# Mutating a minibinder against a Streptomyces Zf-HC2 domain-containing protein

The target is a Zf-HC2 domain-containing protein from Streptomyces.

Target sequence: MEIPMVMPPDEPRPESGAYVLGILEPAETADFESHLVTCWICLEEVHSLGEIKRMLDWLLHRRPDPGGHWP

Starting binder: SKSKRAVRIILLFFKLFVEAQEKVKSSGDEEAEEILESLQERLDKAIDKLKKYASGSEGKEIVEKLLKLFERFMKSKDSSARESIIKFAEEFL

Computed backbone of the complex, before any changes:
Amino acid sequence: MEIPMVMPPDEPRPESGAYVLGILEPAETADFESHLVTCWICLEEVHSLGEIKRMLDWLLHRRPDPGGHWP
Amino acid sequence: SKSKRAVRIILLFFKLFVEAQEKVKSSGDEEAEEILESLQERLDKAIDKLKKYASGSEGKEIVEKLLKLFERFMKSKDSSARESIIKFAEEFL
């Protein structure tokens, strides 16, 4: 890790939720991914929101049987 | 920009939630219903953080309208509230 040039974050960036939902522009995504390398608070927020989204997606698209049938 | 982004995030999560709730309810799966209730609590906490980014009078008003609409859906689970949330979210996509 280089000399810390990044101010300690007080709260996650709003891009965390947008990143999880896939609504960032490509350049914004690249910038945010670079930010995640050094920002533990944003990484935690991405993980937390990502879990919520993944579980909602699972409930919404769940296939209870192997035939791909959905009641 | 921060306000609009926060509104979009909140709307998309609400849309996912109401769509999942309908599917889980129609399935009659009690375990899935419990998971959804747990997710509601986690989502409420996440929304509390996100609404901080909706600063300024315009963003705050939009978020308040969304929160009231979601609260109505949670109390009644009626299709009118669900459809309103979905339409609102599609306008912000």

All structures are computed, and every verdict on whether a mutation helps, harms or leaves binding alone is a prediction rather than a measurement.

## The central helical face and its adjoining loop

Round 1 introduces E22D/A32G/S38I into the starting binder, and the modelled interface improves. Positions 22 and 38 have no stable target contact before or after, and G32, like the alanine, only grazes target L59 and R62. Elsewhere, binder R5 and I9 reach target P14, and binder K23 gains a hydrogen bond to the backbone of target R62. The effect may be indirect and cannot be assigned to one mutation. This variant becomes the baseline.

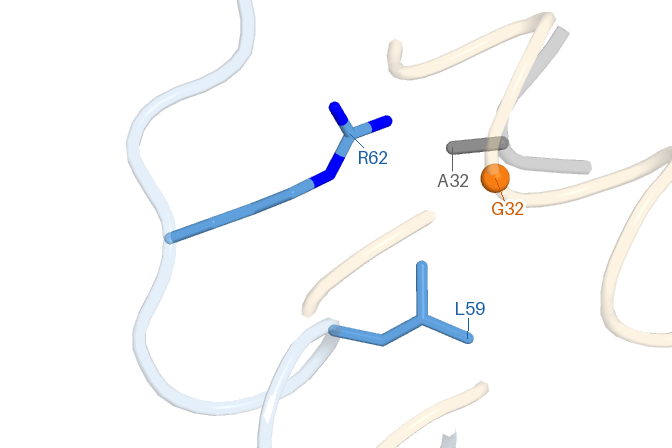
A32G near target L59 and R62, with the old side chain gray, the new one orange and target residues blue. Here and below, any dashes link polar atoms that lie close in one sampled model; some don't hold up in repeat predictions, and the text doesn't count them.

In round 2, F13I/F17P/L39Y is predicted to weaken binding severely, leaving no reliable pose. In the baseline, binder F13 lies against target L21, L49, I52 and K53, F17 against target L56, and L39 against target I52, M55 and L56. Isoleucine has less reach than phenylalanine, proline disrupts helices, and tyrosine brings a hydroxyl to a nonpolar patch. Any of these could contribute.

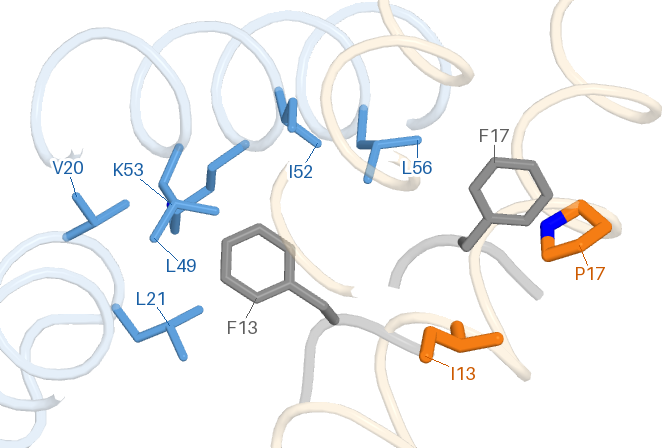
F13I/F17P overlaid on the baseline pose, with target V20, L21, L49, I52, K53 and L56.

Round 3 tests F17I/D29I/L39F, and the modelled interface deteriorates sharply, with no credible placement of the binder. Both F17 and L39 previously touched target L56. D29, in the binder's loop, formed a salt bridge with target R62, which isoleucine cannot do. Keeping side chains hydrophobic may not be enough when their shapes change and a charge pair also goes.

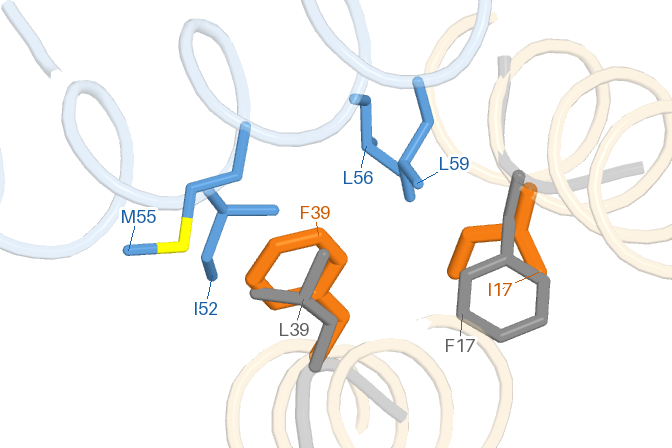
L39F/F17I with target I52, M55, L56 and L59.

L43I/K52R, in round 4, is predicted to weaken binding. Binder I43 meets target I52 more fully than the leucine did, while R52 keeps the salt bridge to target E11 but loses the lysine's packing against it. Binder R5 and I9 also leave target P14, and R5 loses its salt bridge to target E15. Small shifts in the pose may outweigh the local gain.

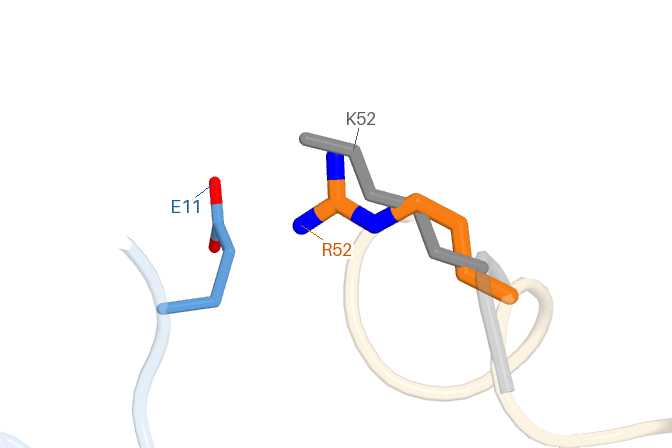
K52R beside target E11.

With F17Y/I35E/L39A in round 5, the modelled interface deteriorates so far that no pose can be trusted. Binder I35 had covered target M55 and L59, next to the patch held by F17 and L39. Adding a hydroxyl and a charge while cutting leucine back to alanine probably leaves this oily surface poorly covered.

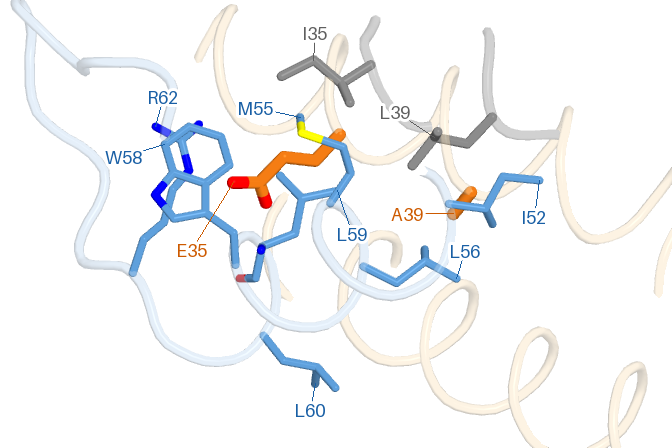
L39A/I35E superimposed on the baseline pose, with target I52, M55, L56, W58, L59, L60 and R62.

Round 6 brings R5Y/A20L/I35K and a large predicted weakening of binding, again without a dependable pose. Tyrosine cannot reproduce the salt bridges from binder R5 to target E15 and E28. Leucine may crowd the spot where A20 skimmed target L56, L59 and L60, and lysine puts a charge at the nonpolar position 35.

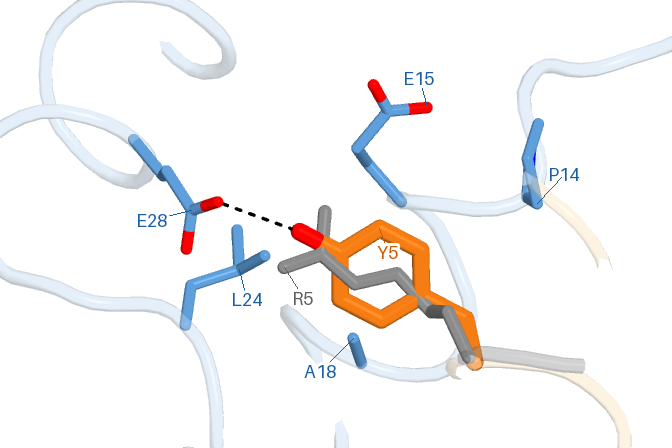
R5Y with target P14, E15, A18, L24 and E28.

The modelled interface deteriorates in round 7, with E19R/L36Y. Binder Y36 touches target L59 as the leucine did, but R19 nearly loses the glutamate's contact with target L60. Packing grows around target M55, W58 and L59, while binder R5 leaves target P14 and A18 and binder D29 leaves target P64. The larger side chains may shift the binder slightly.

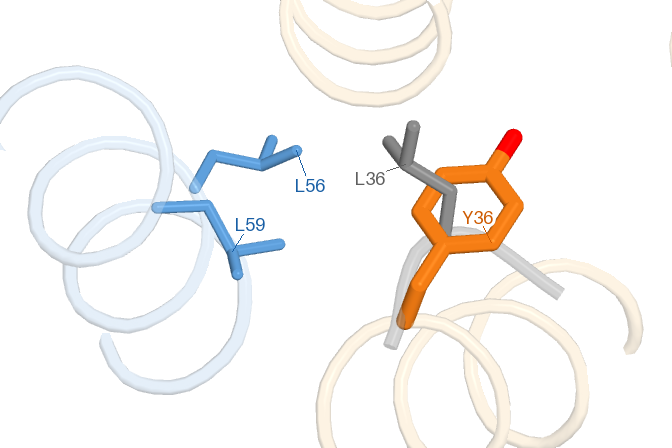
L36Y near target L56 and L59.

## Side chains along helices 1 and 2

Round 8, Y53F/K77G, leaves predicted binding about the same, and the baseline is kept. Binder F53 still rests on target P14 but gives up the tyrosine's contact with target E11 and its hydrogen bond to the backbone of target P12. Position 77 has no lasting target contact in either form. The hydroxyl therefore appears dispensable.

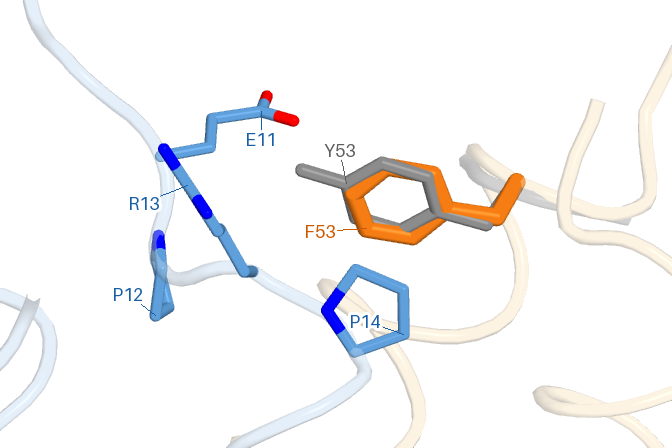
Y53F with target E11, P12, R13 and P14.

V24I/L39F is predicted to weaken binding in round 9. Binder I24 keeps the contact with target L59. F39 retains target I52 and M55 but trades L56 for E51, and binder I35 loses target L59. The ring may fit this patch less well than leucine. Since a pose survives here, L39F alone probably does not explain round 3.

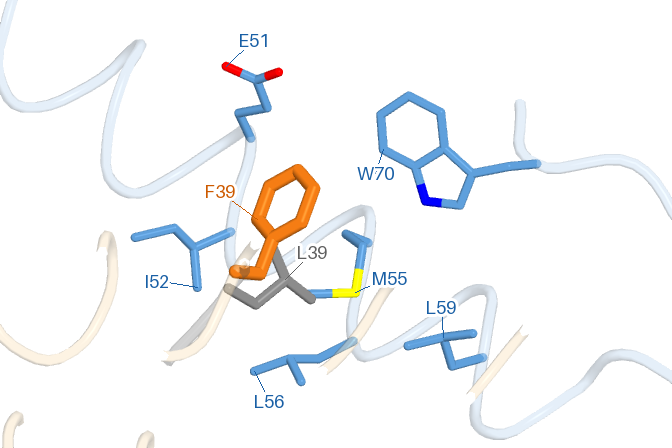
L39F with target E51, I52, M55, L56, L59 and W70.

In round 10, I9T/F13D/V24A makes the modelled interface deteriorate drastically, and no convincing pose remains. Binder I9 had covered target P14, G17, A18 and L21, and V24 had touched target L59. All the replacements remove nonpolar surface. Aspartate at 13 looks especially costly, since it would face target L21, L49 and I52, though it is not tested alone.

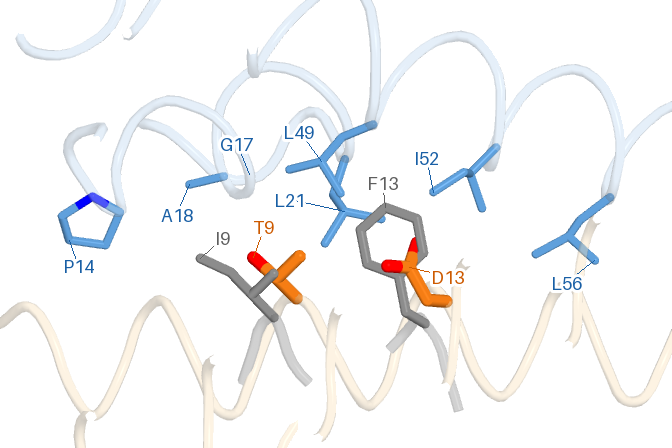
I9T/F13D placed on the baseline pose, with target P14, G17, A18, L21, L49, I52 and L56.

Round 11 introduces R8K/I9V, which is predicted to strengthen binding. Binder K8 lies against target I23 as the arginine did. V9 keeps target G17, A18 and L21 but no longer reaches P14. Binder I35, L50 and Y53 pick up target W58, L49 and R13, respectively, although R5 loses target P14 and E15. A smaller nonpolar residue at 9 may let the helices settle differently, but its effect is not separated from R8K. Both mutations enter the baseline.

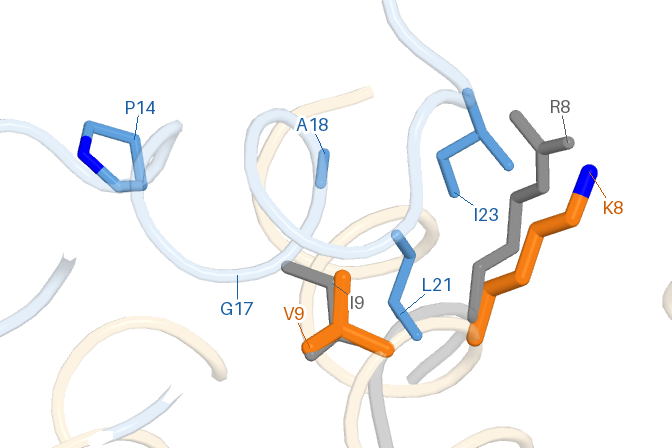
I9V/R8K with target P14, G17, A18, L21 and I23.

The modelled interface holds steady in round 12, with L12M/E19S/K49M. Binder M12 preserves the contacts with target L21 and I23, and S19 still meets target L60. M49 rests against target E45 and L49, whereas the lysine only brushed E45. These positions seem to allow some variety, but the mutations are not retained.

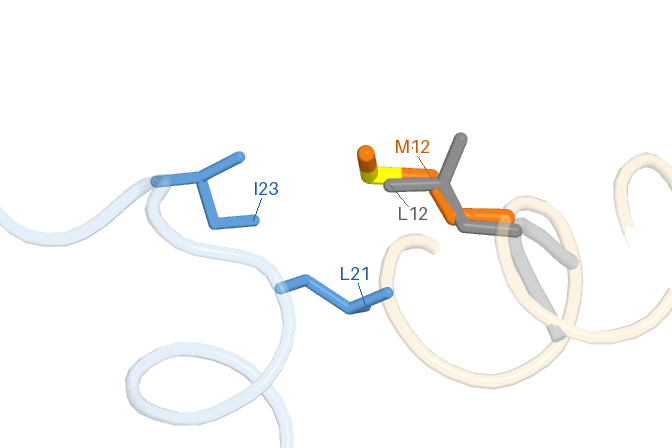
L12M with target L21 and I23.

I35V/L39V in round 13 likewise makes little difference to predicted binding and is set aside. Binder V35 keeps target W58 and L59 and adds M55, while V39 keeps target M55 and L56 but loses I52. Binder L16 now reaches target K53 and L56, and binder V24 leaves target L59. The patch seems to accept smaller branched side chains by repacking.

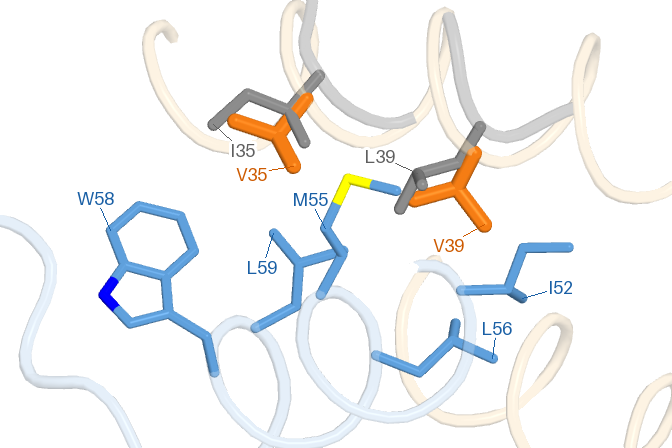
L39V/I35V with target I52, M55, L56, W58 and L59.

Round 14 tests S26A/E33K/Q40G, and the modelled interface is essentially unchanged. None of these binder positions engages the target consistently, before or after, which probably explains why even a charge reversal is tolerated. The baseline stands.

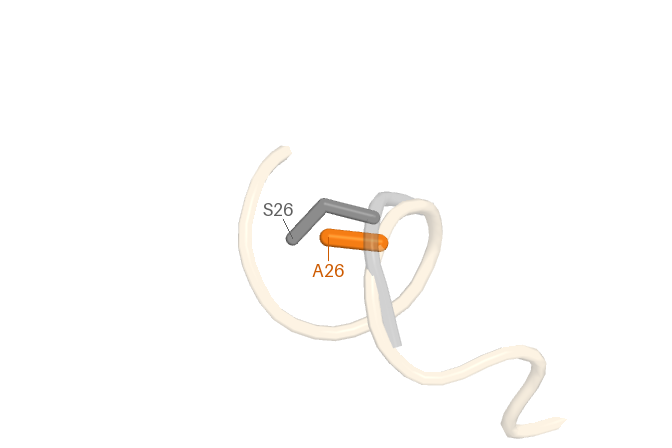
S26A, with no target residue close enough to be drawn.

## The binder's N-terminal end and its neighbours

In round 15, K8E/Y53F is predicted to strengthen binding. Binder E8 largely withdraws from target I23. F53 loses the tyrosine's hydrogen bond to target E45 and its contact with R13, and lies along target E11, P12 and P14. Binder A6 gains target P14, and binder K2 pairs with target E15, although it also nears the like-charged target R13. Y53F had no net effect alongside K77G in round 8, so K8E or the altered background may matter, but the contacts do not settle this. The variant becomes the baseline.

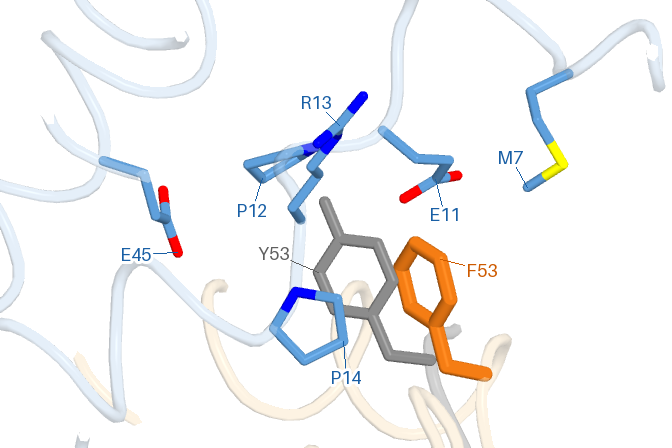
Y53F with target M7, E11, P12, R13, P14 and E45.

The modelled interface deteriorates greatly with R5L/A6I/G32N in round 16. Binder L5 touches target E15 and A18 but forfeits the salt bridge to E28, and I6 stays on target P14. N32 presses against target W58 and L59, while target R62 loses both its salt bridge to binder D29 and its backbone hydrogen bond to binder K23. The added packing apparently cannot offset polar losses at both ends of the interface.

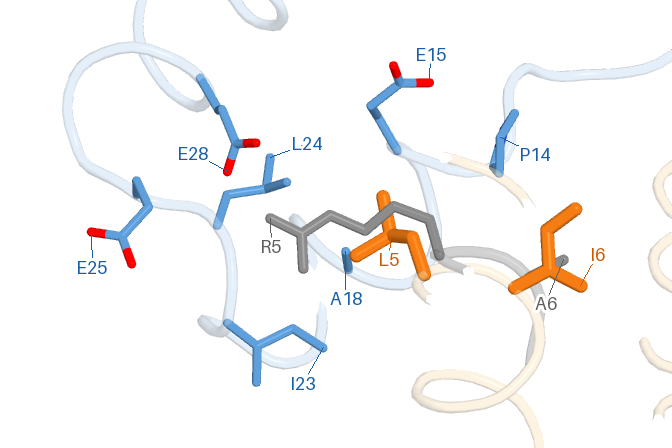
R5L/A6I with target P14, E15, A18, I23, L24, E25 and E28.

Round 17, R5Y/E8V, is predicted to weaken binding. Binder Y5 lies against target E15, A18 and L24 and replaces the salt bridge to E28 with a hydrogen bond. V8 restores packing on target I23, but binder A6, V24 and E31 lose target P14, L59 and R62, respectively. A neutral ring may be a poor substitute for arginine among these glutamates.

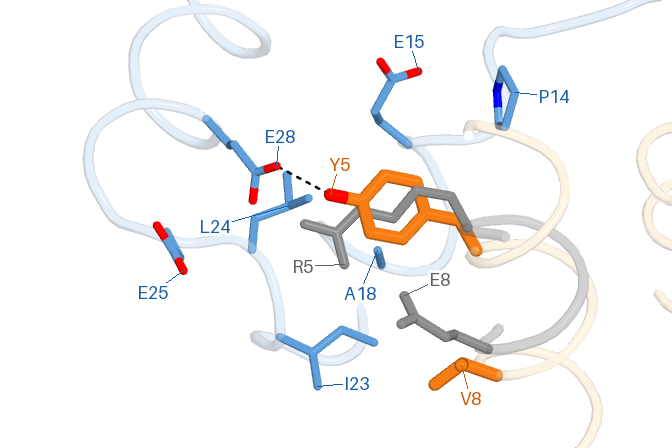
R5Y/E8V with target P14, E15, A18, I23, L24, E25 and E28.

With L12I/K52E in round 18, the modelled interface deteriorates. Binder I12 keeps target L21 but loses I23. E52 gives up the lysine's packing and salt bridge with target E11, as expected of like charges. Binder K2 also loses target E15, and A6 loses target P14. Either mutation could be responsible.

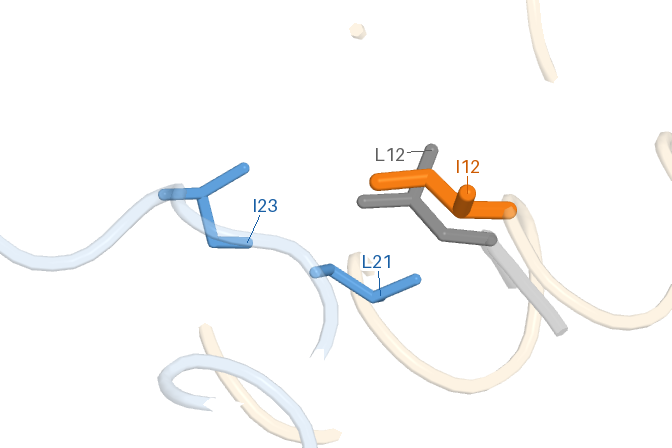
L12I with target L21 and I23.

## What the target asks of a binder

The best design comes from round 15 and carries R8E/I9V/E22D/A32G/S38I/Y53F relative to the start. Its interface is modelled with confidence, and its predicted binding is far stronger than the starting binder's.

Final binder: SKSKRAVEVILLFFKLFVEAQDKVKSSGDEEGEEILEILQERLDKAIDKLKKFASGSEGKEIVEKLLKLFERFMKSKDSSARESIIKFAEEFL

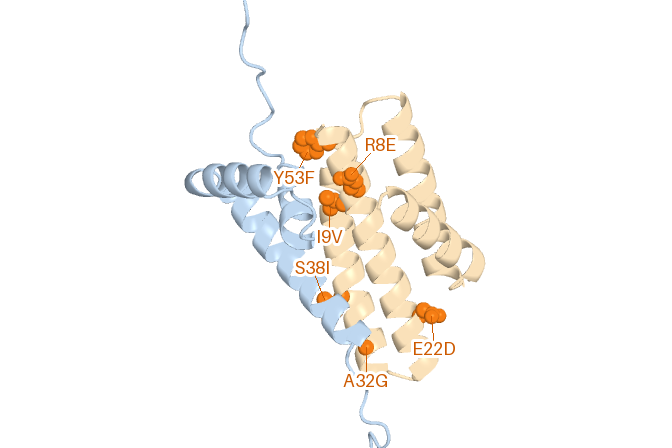
The whole final complex, with the target pale blue, the binder pale orange and side chains that differ from the start as orange spheres.

The predictions favor a continuous nonpolar face, although individual roles are inferred from combined mutations. On helix 1, this means a compact valine at 9 against target G17, A18 and L21, leucine or methionine at 12 against target L21 and I23, and phenylalanine at 13 between target L21, L49 and I52. On helix 2, branched aliphatic residues at 35 and 39 cover target M55, L56, W58 and L59, supported by binder V24 and L36. An aromatic ring at 53 suits target P14 and seems not to need a hydroxyl.

Around this face, the models favor complementary charges. Binder K2, R5, R42, K49 and K52 pair with target E15, E28, E51, E45 and E11, respectively, though K49 appears replaceable. Binder D29 and E31 pair with target R62, while binder K23 hydrogen bonds to the target backbone at L60 and R62.

Variants fare poorly in the predictions when they put charges at binder positions 13 or 35, replace F17, place an aromatic ring or alanine at 39, enlarge position 20 or 32, or remove the positive charge at 5 or 52. Extra packing does not reliably make up for lost salt bridges.